Sequence edits in a minibinder against ribonuclease VapC

The target was ribonuclease VapC from Alphaproteobacteria.

Target sequence: MVIDGSAIVAFLRGDAHAERIEALLDDSPACHISAVTMVECRALLLARFGEEMLREFEKLVERAGIIIRPFDRVQSALAFNAYRRFGRGCGHPAQLSLTDCAAYALARSLDVPLLYTGQDFALTDVEPALV

Starting binder sequence: SSDEEDEEESQRILRRLERRAREGEALEDDDIREYIEVKERIERKGYLSPKLRELFERIYRVADRSGRYWILYQRAKDVLEKFAGQ

Predicted starting complex, target first:
């Protein structure tokens, strides 16, 4: 499965889904994260919580064996097509950010579910990992 | 003293976090920042008071029981293990 930043934040905050997110991270045979999502998560966590939370995020990535995937030309095309279809300011209720589209693109390129929270990705055709 | 004030503040923060976890509330940004600050303060001093140890043990149990509060669980575990010989 591919991991979106919304699932990371929900997990670290102890959101209602946090226990299920942990179970999926522990039990999934392969967890992937876009390099774009990695920089987004690192920047967000540093700005909101400081260096210590950033270190906790790095521990989580290592412990869960999350594979950081490069953002390549195939994903670039998939992400742009997702932005045209579901992007913020394109008239679609999903209102995906560019970094959301990178997570979407990785999930579509690998043909696997996306682990996310909230409603935005639910309005797209991506397969959810949280059911 | 300022050490006594820091100790009292740390106890207030940990009691609030235990209550929020027991009530099934998601942690707010300030909750997470303050929890990190308490741990850093203890590590700088190299000492875990008996009252703070008790509060970390309560947080550990609540977080373990709920399965929701990974940051609370891991921090409490780290502190309790690091100072187990006190």
């Amino acid at each position: 499965m591919v991991i979106d930043g919304s699932a990371i934040v929900a997990f670290l905050r102890g959101d209602a889904h946090a226990e299920r997110i942990e179970a999926l991270l522990d039990d999934s045979p392969a967890c992937h994260i876009s390099a774009v999502t990695m920089v987004e998560c690192r920047a967000l966590l540093l700005a909101r919580f400081g260096e210590e939370m950033l270190r906790e995020f790095e521990k989580l990535v290592e412990r869960a064996g999350i594979i950081i995937r490069p953002f390549d030309r195939v994903q670039s095309a998939l992400a742009f097509n997702a932005y045209r279809r579901f992007g913020r300011g394109c008239g679609h209720p999903a209102q995906l950010s560019l970094t959301d589209c990178a997570a979407y693109a990785l999930a579509r390129s690998l043909d696997v579910p996306l682990l996310y929270t909230g409603q935005d990705f639910a309005l797209t055709d991506v397969e959810p990992a949280l059911v | 003293s300022s050490d006594e004030e820091d100790e009292e503040e740390s106890q207030r923060i940990l009691r609030r976090l235990e209550r929020r976890a027991r009530e099934g509330e998601a942690l707010e940004d300030d909750d997470i920042r303050e929890y990190i600050e308490v741990k850093e303060r203890i590590e700088r001093k190299g000492y875990l008071s008996p009252k703070l140890r008790e509060l970390f043990e309560r947080i550990y149990r609540v977080a373990d029981r709920s399965g929701r509060y990974w940051i609370l669980y891991q921090r409490a575990k780290d502190v309790l293990e690091k100072f187990a010989g006190q």

Every structure and outcome below was a computed prediction, and nothing was measured in a laboratory.

1. The predicted effect of Leu27→Ala in the binder was weaker binding. Leu27, in a loop, had rested against target Arg13 and hydrogen-bonded to it through the backbone. The variant could not be placed reliably on the target. Alanine offers the same backbone groups, so the larger side chain may have helped position them. The starting design remained the parent sequence.

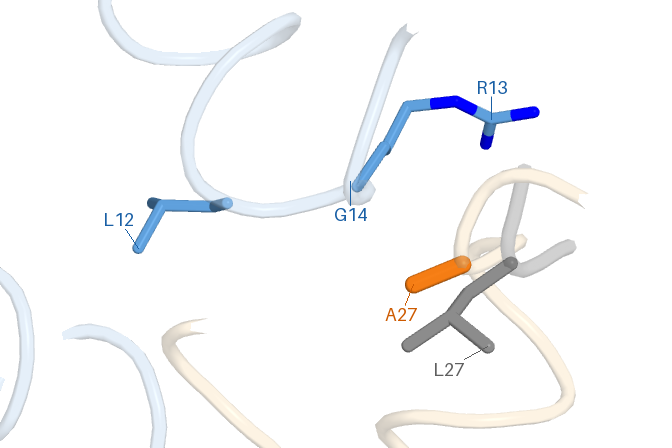
Leu27→Ala overlaid on the parent pose near target Leu12, Arg13 and Gly14, with the old side chain gray, the new one orange and target residues blue. The close-ups each come from a single predicted structure, whose polar contacts are dashed; only those that persist from model to model count as bonds in the text.

2. With Glu25→Arg and Arg75→Leu, the complex was predicted to form far more readily. Binder loop position 25 went from no stable contact to grazing target Gly14. In helix 4, Leu75 lost the arginine's salt bridges to target Glu52 and Glu56 and its hydrogen bond to the Glu52 backbone, but still lay against both residues. Binder Asp78 gained a salt bridge to target Lys59. Leucine may have suited the nonpolar stems of the glutamates, although neither edit was tested alone. Both were carried forward.

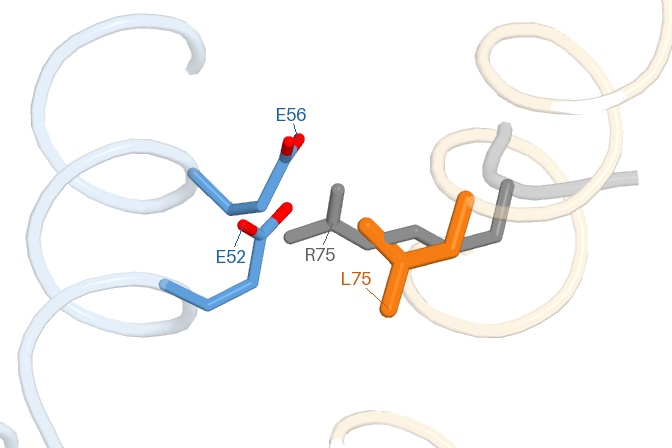
Arg75→Leu beside target Glu52 and Glu56.

3. Following Arg68→Pro, the target was expected to be bound far worse than by the parent sequence. Arg68, in the loop before helix 4, had hydrogen-bonded to the backbone of target Gly14 and Asp15 and touched Gly14 and Glu19. No dependable pose emerged. Proline cannot donate hydrogen bonds and restricts the backbone, and either property could have unsettled this loop.

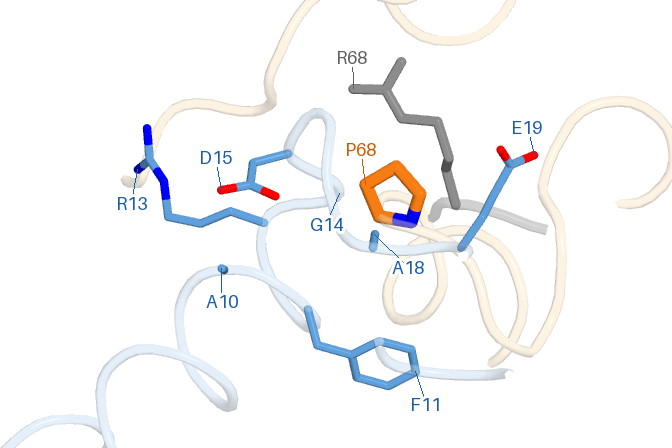
Arg68→Pro overlaid on the parent pose near target Gly14, Asp15 and Glu19.

4. Once Asp29→Asn and Tyr69→Arg were in the sequence, predicted affinity was far lower. Asp29, in helix 2, had formed salt bridges with target Arg13 and Arg48 and contacted Phe49, while binder loop residue Tyr69 had covered target Gly14. The variant's placement was uncertain. It lacked both a complementary charge and an aromatic ring, and this comparison could not separate their effects.

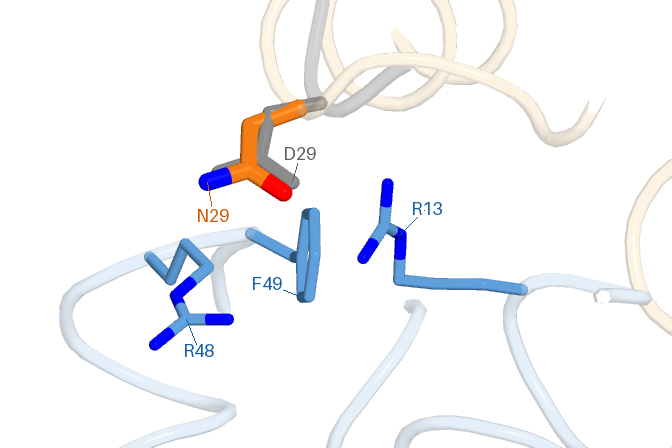
Asp29→Asn among target Arg13, Arg48 and Phe49.

5. The modelled effect of Trp70→Tyr was stronger binding. Trp70, in helix 4, had occupied a hydrophobic patch formed by target Phe11, Leu12 and Leu60. Tyrosine kept the first two contacts and added a hydrogen bond to target Arg63. A ring tipped with a hydroxyl plausibly suited a nonpolar patch with a polar rim. The edit joined the parent sequence.

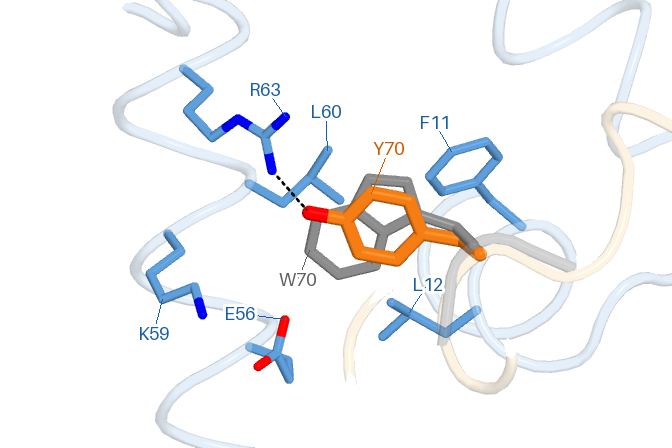
Trp70→Tyr with target Phe11, Leu12, Leu60 and Arg63.

6. With Tyr70→Leu, the complex was expected to form far less readily. The tyrosine's contacts with target Phe11, Leu12 and Arg63 gave way to a poorly defined pose. Leucine is hydrophobic but has neither ring nor hydroxyl, which suggested that hydrophobicity alone was insufficient here.

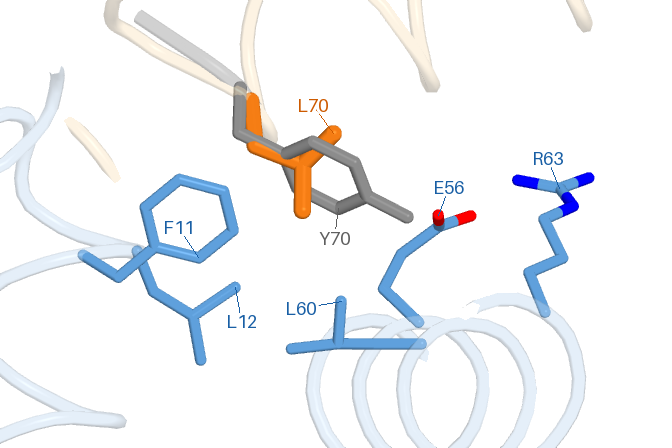
Tyr70→Leu near target Phe11, Leu12 and Arg63.

7. Following Tyr70→Val, the target was predicted to be held far more weakly than by the parent sequence. Valine still touched target Phe11 and Leu12 but made no hydrogen bond to Arg63. Its short side chain probably also filled the patch less completely.

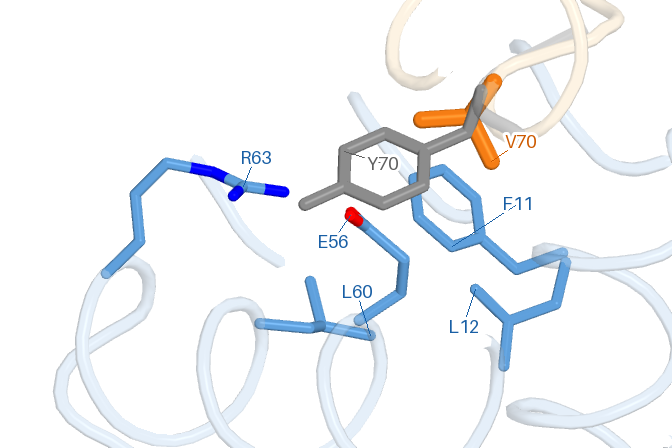
Tyr70→Val facing target Phe11, Leu12 and Arg63.

8. Once Lys39→Tyr was introduced, computed affinity fell sharply. Lys39, in helix 2, had lain against target Glu52 and formed a salt bridge with it. The variant had no trustworthy pose, but a neutral ring could not have supplied the positive charge that appeared to suit this acidic site.

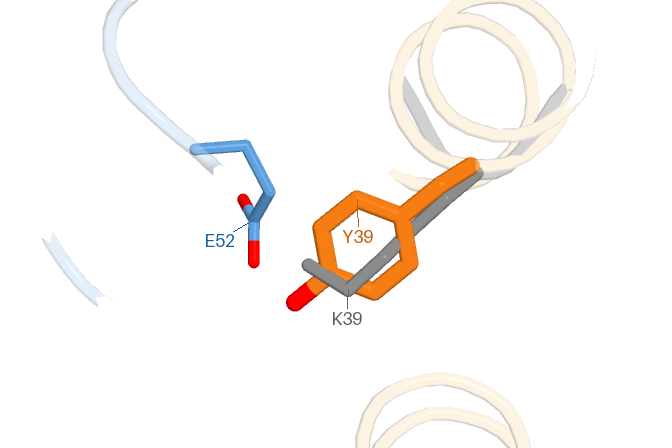
Lys39→Tyr overlaid on the parent pose beside target Glu52.

9. The predicted effect of Tyr70→Glu was much weaker binding. Where tyrosine had engaged target Phe11, Leu12 and Arg63, no contacts could be assigned with confidence. Glutamate might in principle pair with the arginine, but losing the ring and bringing a charge to the hydrophobic patch probably cost more.

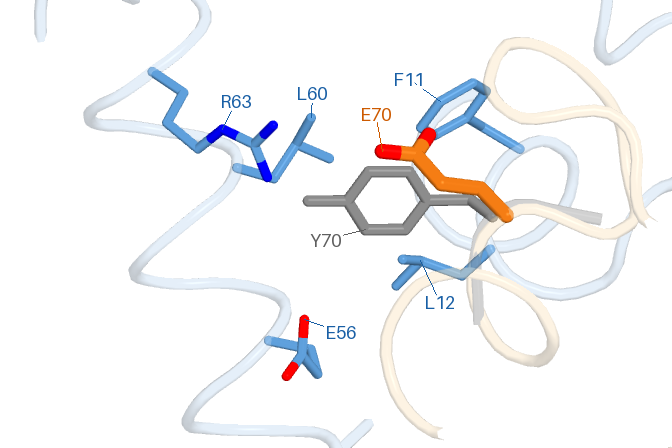
Tyr70→Glu overlaid on the parent pose near target Phe11, Leu12, Glu56 and Arg63.

10. With Leu27→Val and Leu75→Met, the modelled complex formed less readily. Val27 only brushed target Arg13, without the backbone hydrogen bonds that leucine had made. Met75 kept contact with target Glu52 but lost Glu56. Branching close to the backbone may have shifted the loop at position 27, although either edit could have caused the decline.

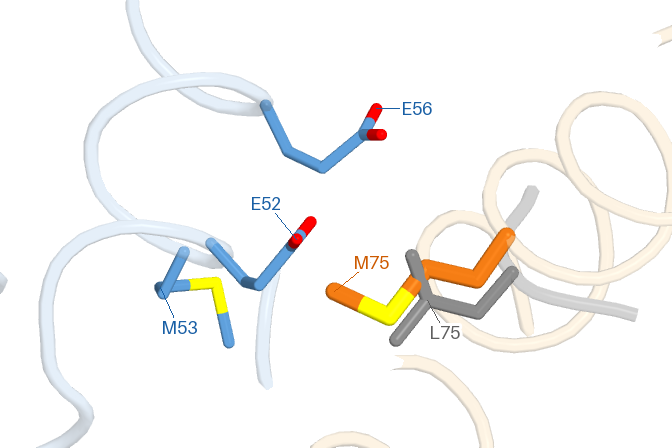
Leu75→Met alongside target Glu52, Met53 and Glu56.

11. Following Asp29→Val and Lys39→Tyr, the target was expected to be bound far worse than by the parent sequence. Val29 still met target Phe49 and Tyr39 still met target Glu52, but the salt bridges from both positions disappeared. A new one between binder Glu28 and target Arg13 apparently did not compensate. Lys39→Tyr had been very damaging alone, so the valine's share was unknown.

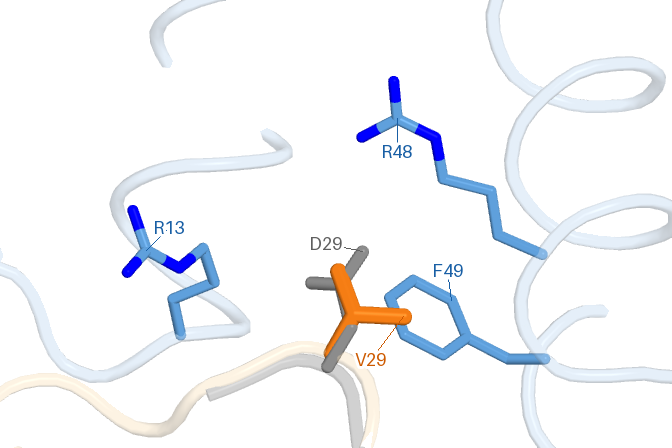
Asp29→Val near target Arg13, Arg48 and Phe49.

12. Once Glu23→Arg and Tyr70→Trp were in the sequence, predicted affinity was lower. Position 23, in helix 1, made no lasting target contact with either side chain. Tryptophan regained target Leu60 but gave up the hydrogen bond to Arg63, and binder Glu28 replaced Asp29 as the salt-bridge partner of target Arg13. The result agreed with the preference for tyrosine in variant 5, although an effect of Glu23→Arg could not be excluded.

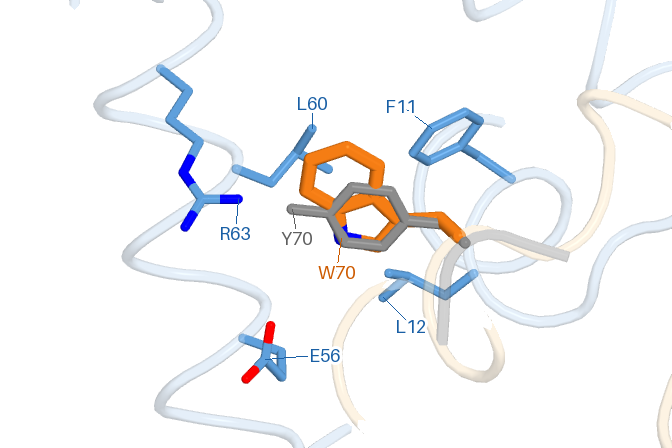
Tyr70→Trp with target Phe11, Leu12, Leu60 and Arg63.

13. The computed effect of Asp29→Arg was far weaker binding. Arginine lay against target Arg48 and Phe49, but the salt bridges to target Arg13 and Arg48 were gone, and its positive charge now sat near that of Arg48. Replacing attraction with repulsion was the likely cause, since contact with the aromatic ring survived.

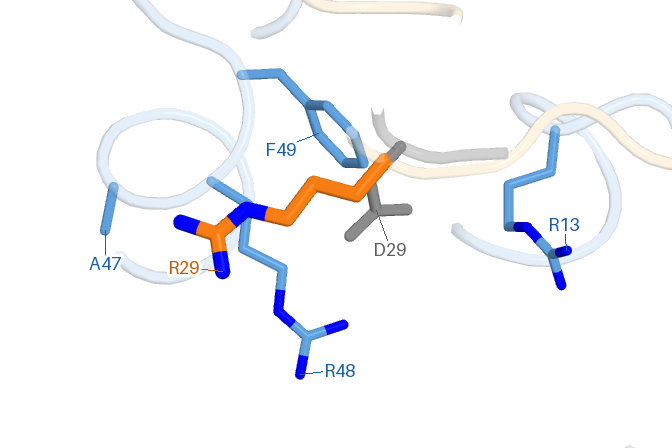
Asp29→Arg among target Arg13, Arg48 and Phe49.

14. With Arg33→Met, the complex was predicted to form much less readily. Arg33, in helix 2, had donated a hydrogen bond to the backbone of target Arg48, whereas methionine leaned on target Phe49. Binder Tyr70 also lost its bond to target Arg63. The arginine may have helped orient the binder in a way that a nonpolar contact could not.

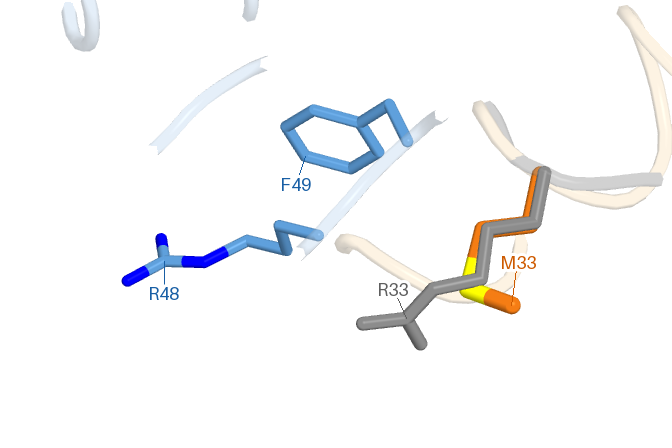
Arg33→Met beside target Arg48 and Phe49.

15. Following Tyr69→Arg, the target was predicted to be bound far less well than by the parent sequence. The ring's contact with target Gly14 became a hydrogen bond to that residue's backbone, and binder Ile71 gained a backbone bond to target Leu12. However, binder Leu27 lost its backbone-to-backbone bond with target Arg13, and binder Arg68 lost its packing against target Gly14 and its bond to Asp15. Tyrosine may therefore have kept both binder loops seated. This edit alone could have accounted for variant 4.

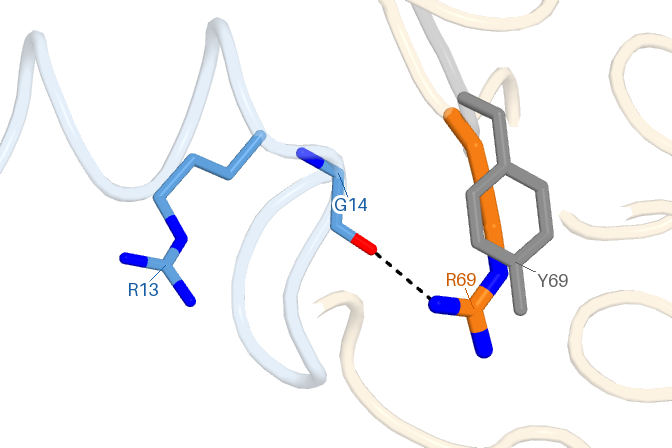
Tyr69→Arg next to target Arg13 and Gly14.

16. Once Leu27→Asp was in place, modelled affinity was far lower. Although aspartate might have paired with target Arg13, to which leucine had been hydrogen-bonded, no reliable complex was obtained. Together with the alanine and valine variants, this suggested that leucine's shape mattered more to the loop than an opposite charge.

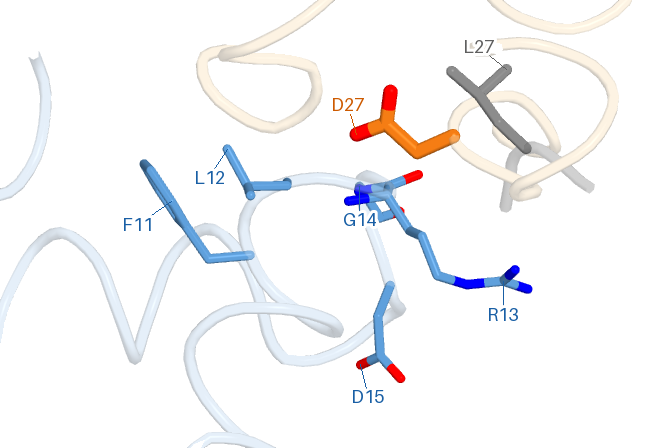
Leu27→Asp overlaid on the parent pose near target Arg13, Gly14 and Asp15.

17. The expected effect of Arg68→Val was much weaker binding. The pose was unresolved, but valine's side chain could not have reproduced the arginine's hydrogen bonds to target Gly14 and Asp15. The similar result with proline pointed to loss of the long, polar side chain as the shared cause.

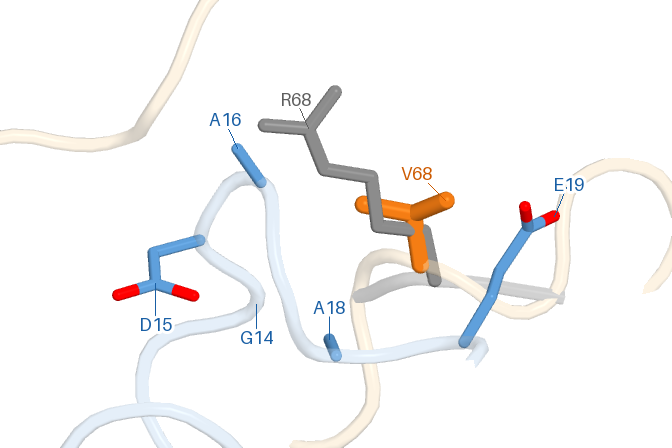
Arg68→Val near target Gly14, Asp15 and Glu19.

18. With Tyr70→Ile, the computed complex formed far less readily. Like valine, isoleucine retained contact with target Phe11 and Leu12 and lost the hydrogen bond to Arg63. Tryptophan had also lacked that bond at a smaller cost, so a broad aromatic surface probably contributed in its own right.

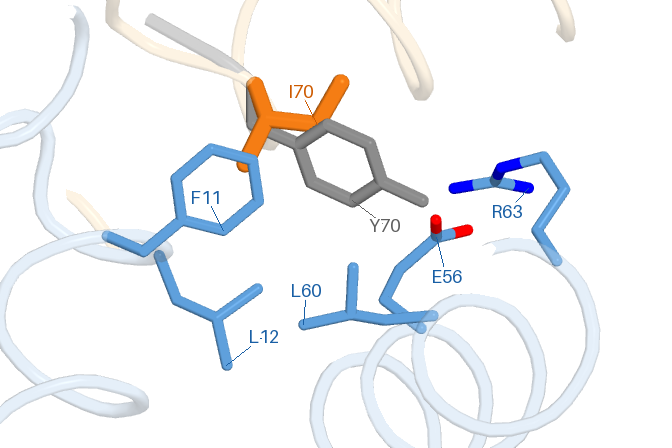
Tyr70→Ile facing target Phe11, Leu12 and Arg63.

19. Following Gln74→Arg, the target was predicted to be bound better than by the parent sequence. Gln74, in helix 4, had only skimmed target Glu56 and Arg63. Arginine settled against Glu56 and formed a salt bridge with it. This apparently outweighed its proximity to the positive target residues Lys59 and Arg63, as well as the loss of the salt bridge from binder Asp78 to Lys59. The edit was retained.

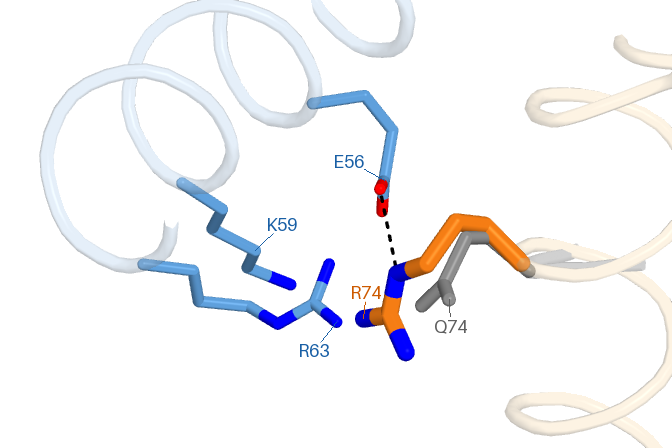
Gln74→Arg with target Glu56, Lys59 and Arg63.

Variant 19 was the best design overall. It carried Glu25→Arg, Trp70→Tyr, Gln74→Arg and Arg75→Leu, had a confidently modelled interface, and was predicted to bind far better than the starting design.

Final binder sequence: SSDEEDEEESQRILRRLERRAREGRALEDDDIREYIEVKERIERKGYLSPKLRELFERIYRVADRSGRYYILYRLAKDVLEKFAGQ

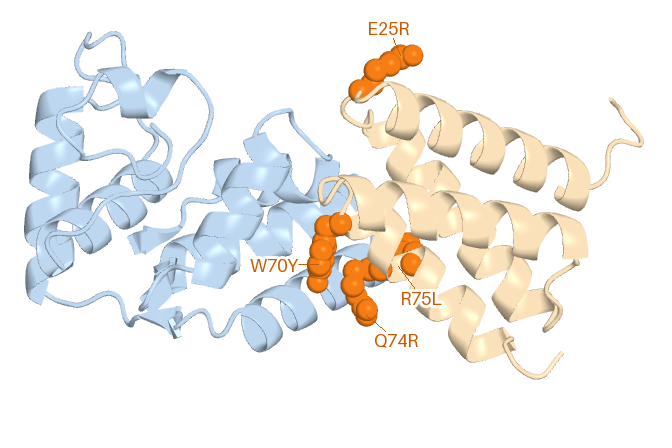
The final complex, with the target pale blue, the binder pale orange and the side chains that differ from the start shown as orange spheres.

At the target's hydrophobic patch of Phe11, Leu12 and Leu60, the predictions favored an aromatic residue at binder position 70, preferably tyrosine, which also bonded to target Arg63. Along target Arg13, Gly14 and Asp15, they favored keeping binder Leu27, Arg68 and Tyr69, which combined close packing with hydrogen bonds involving the backbone. Near target Arg48 and Phe49, they favored an acidic side chain at binder position 29 and the hydrogen-bond donor arginine at 33.

Opposite target Glu52 and Glu56, the predictions favored positive charges at binder positions 39 and 74. Nonpolar leucine at 75 also suited this surface, although its benefit was seen only together with Arg25. Binder Ile32, Ile36 and Ile71 supplied further packing but were never varied. The changes to avoid, as predicted, were aliphatic or acidic residues at binder position 70, alanine or aspartate at 27, a positive charge at 29 or 69, tyrosine at 39, and nonpolar replacements for the arginines at 33 and 68.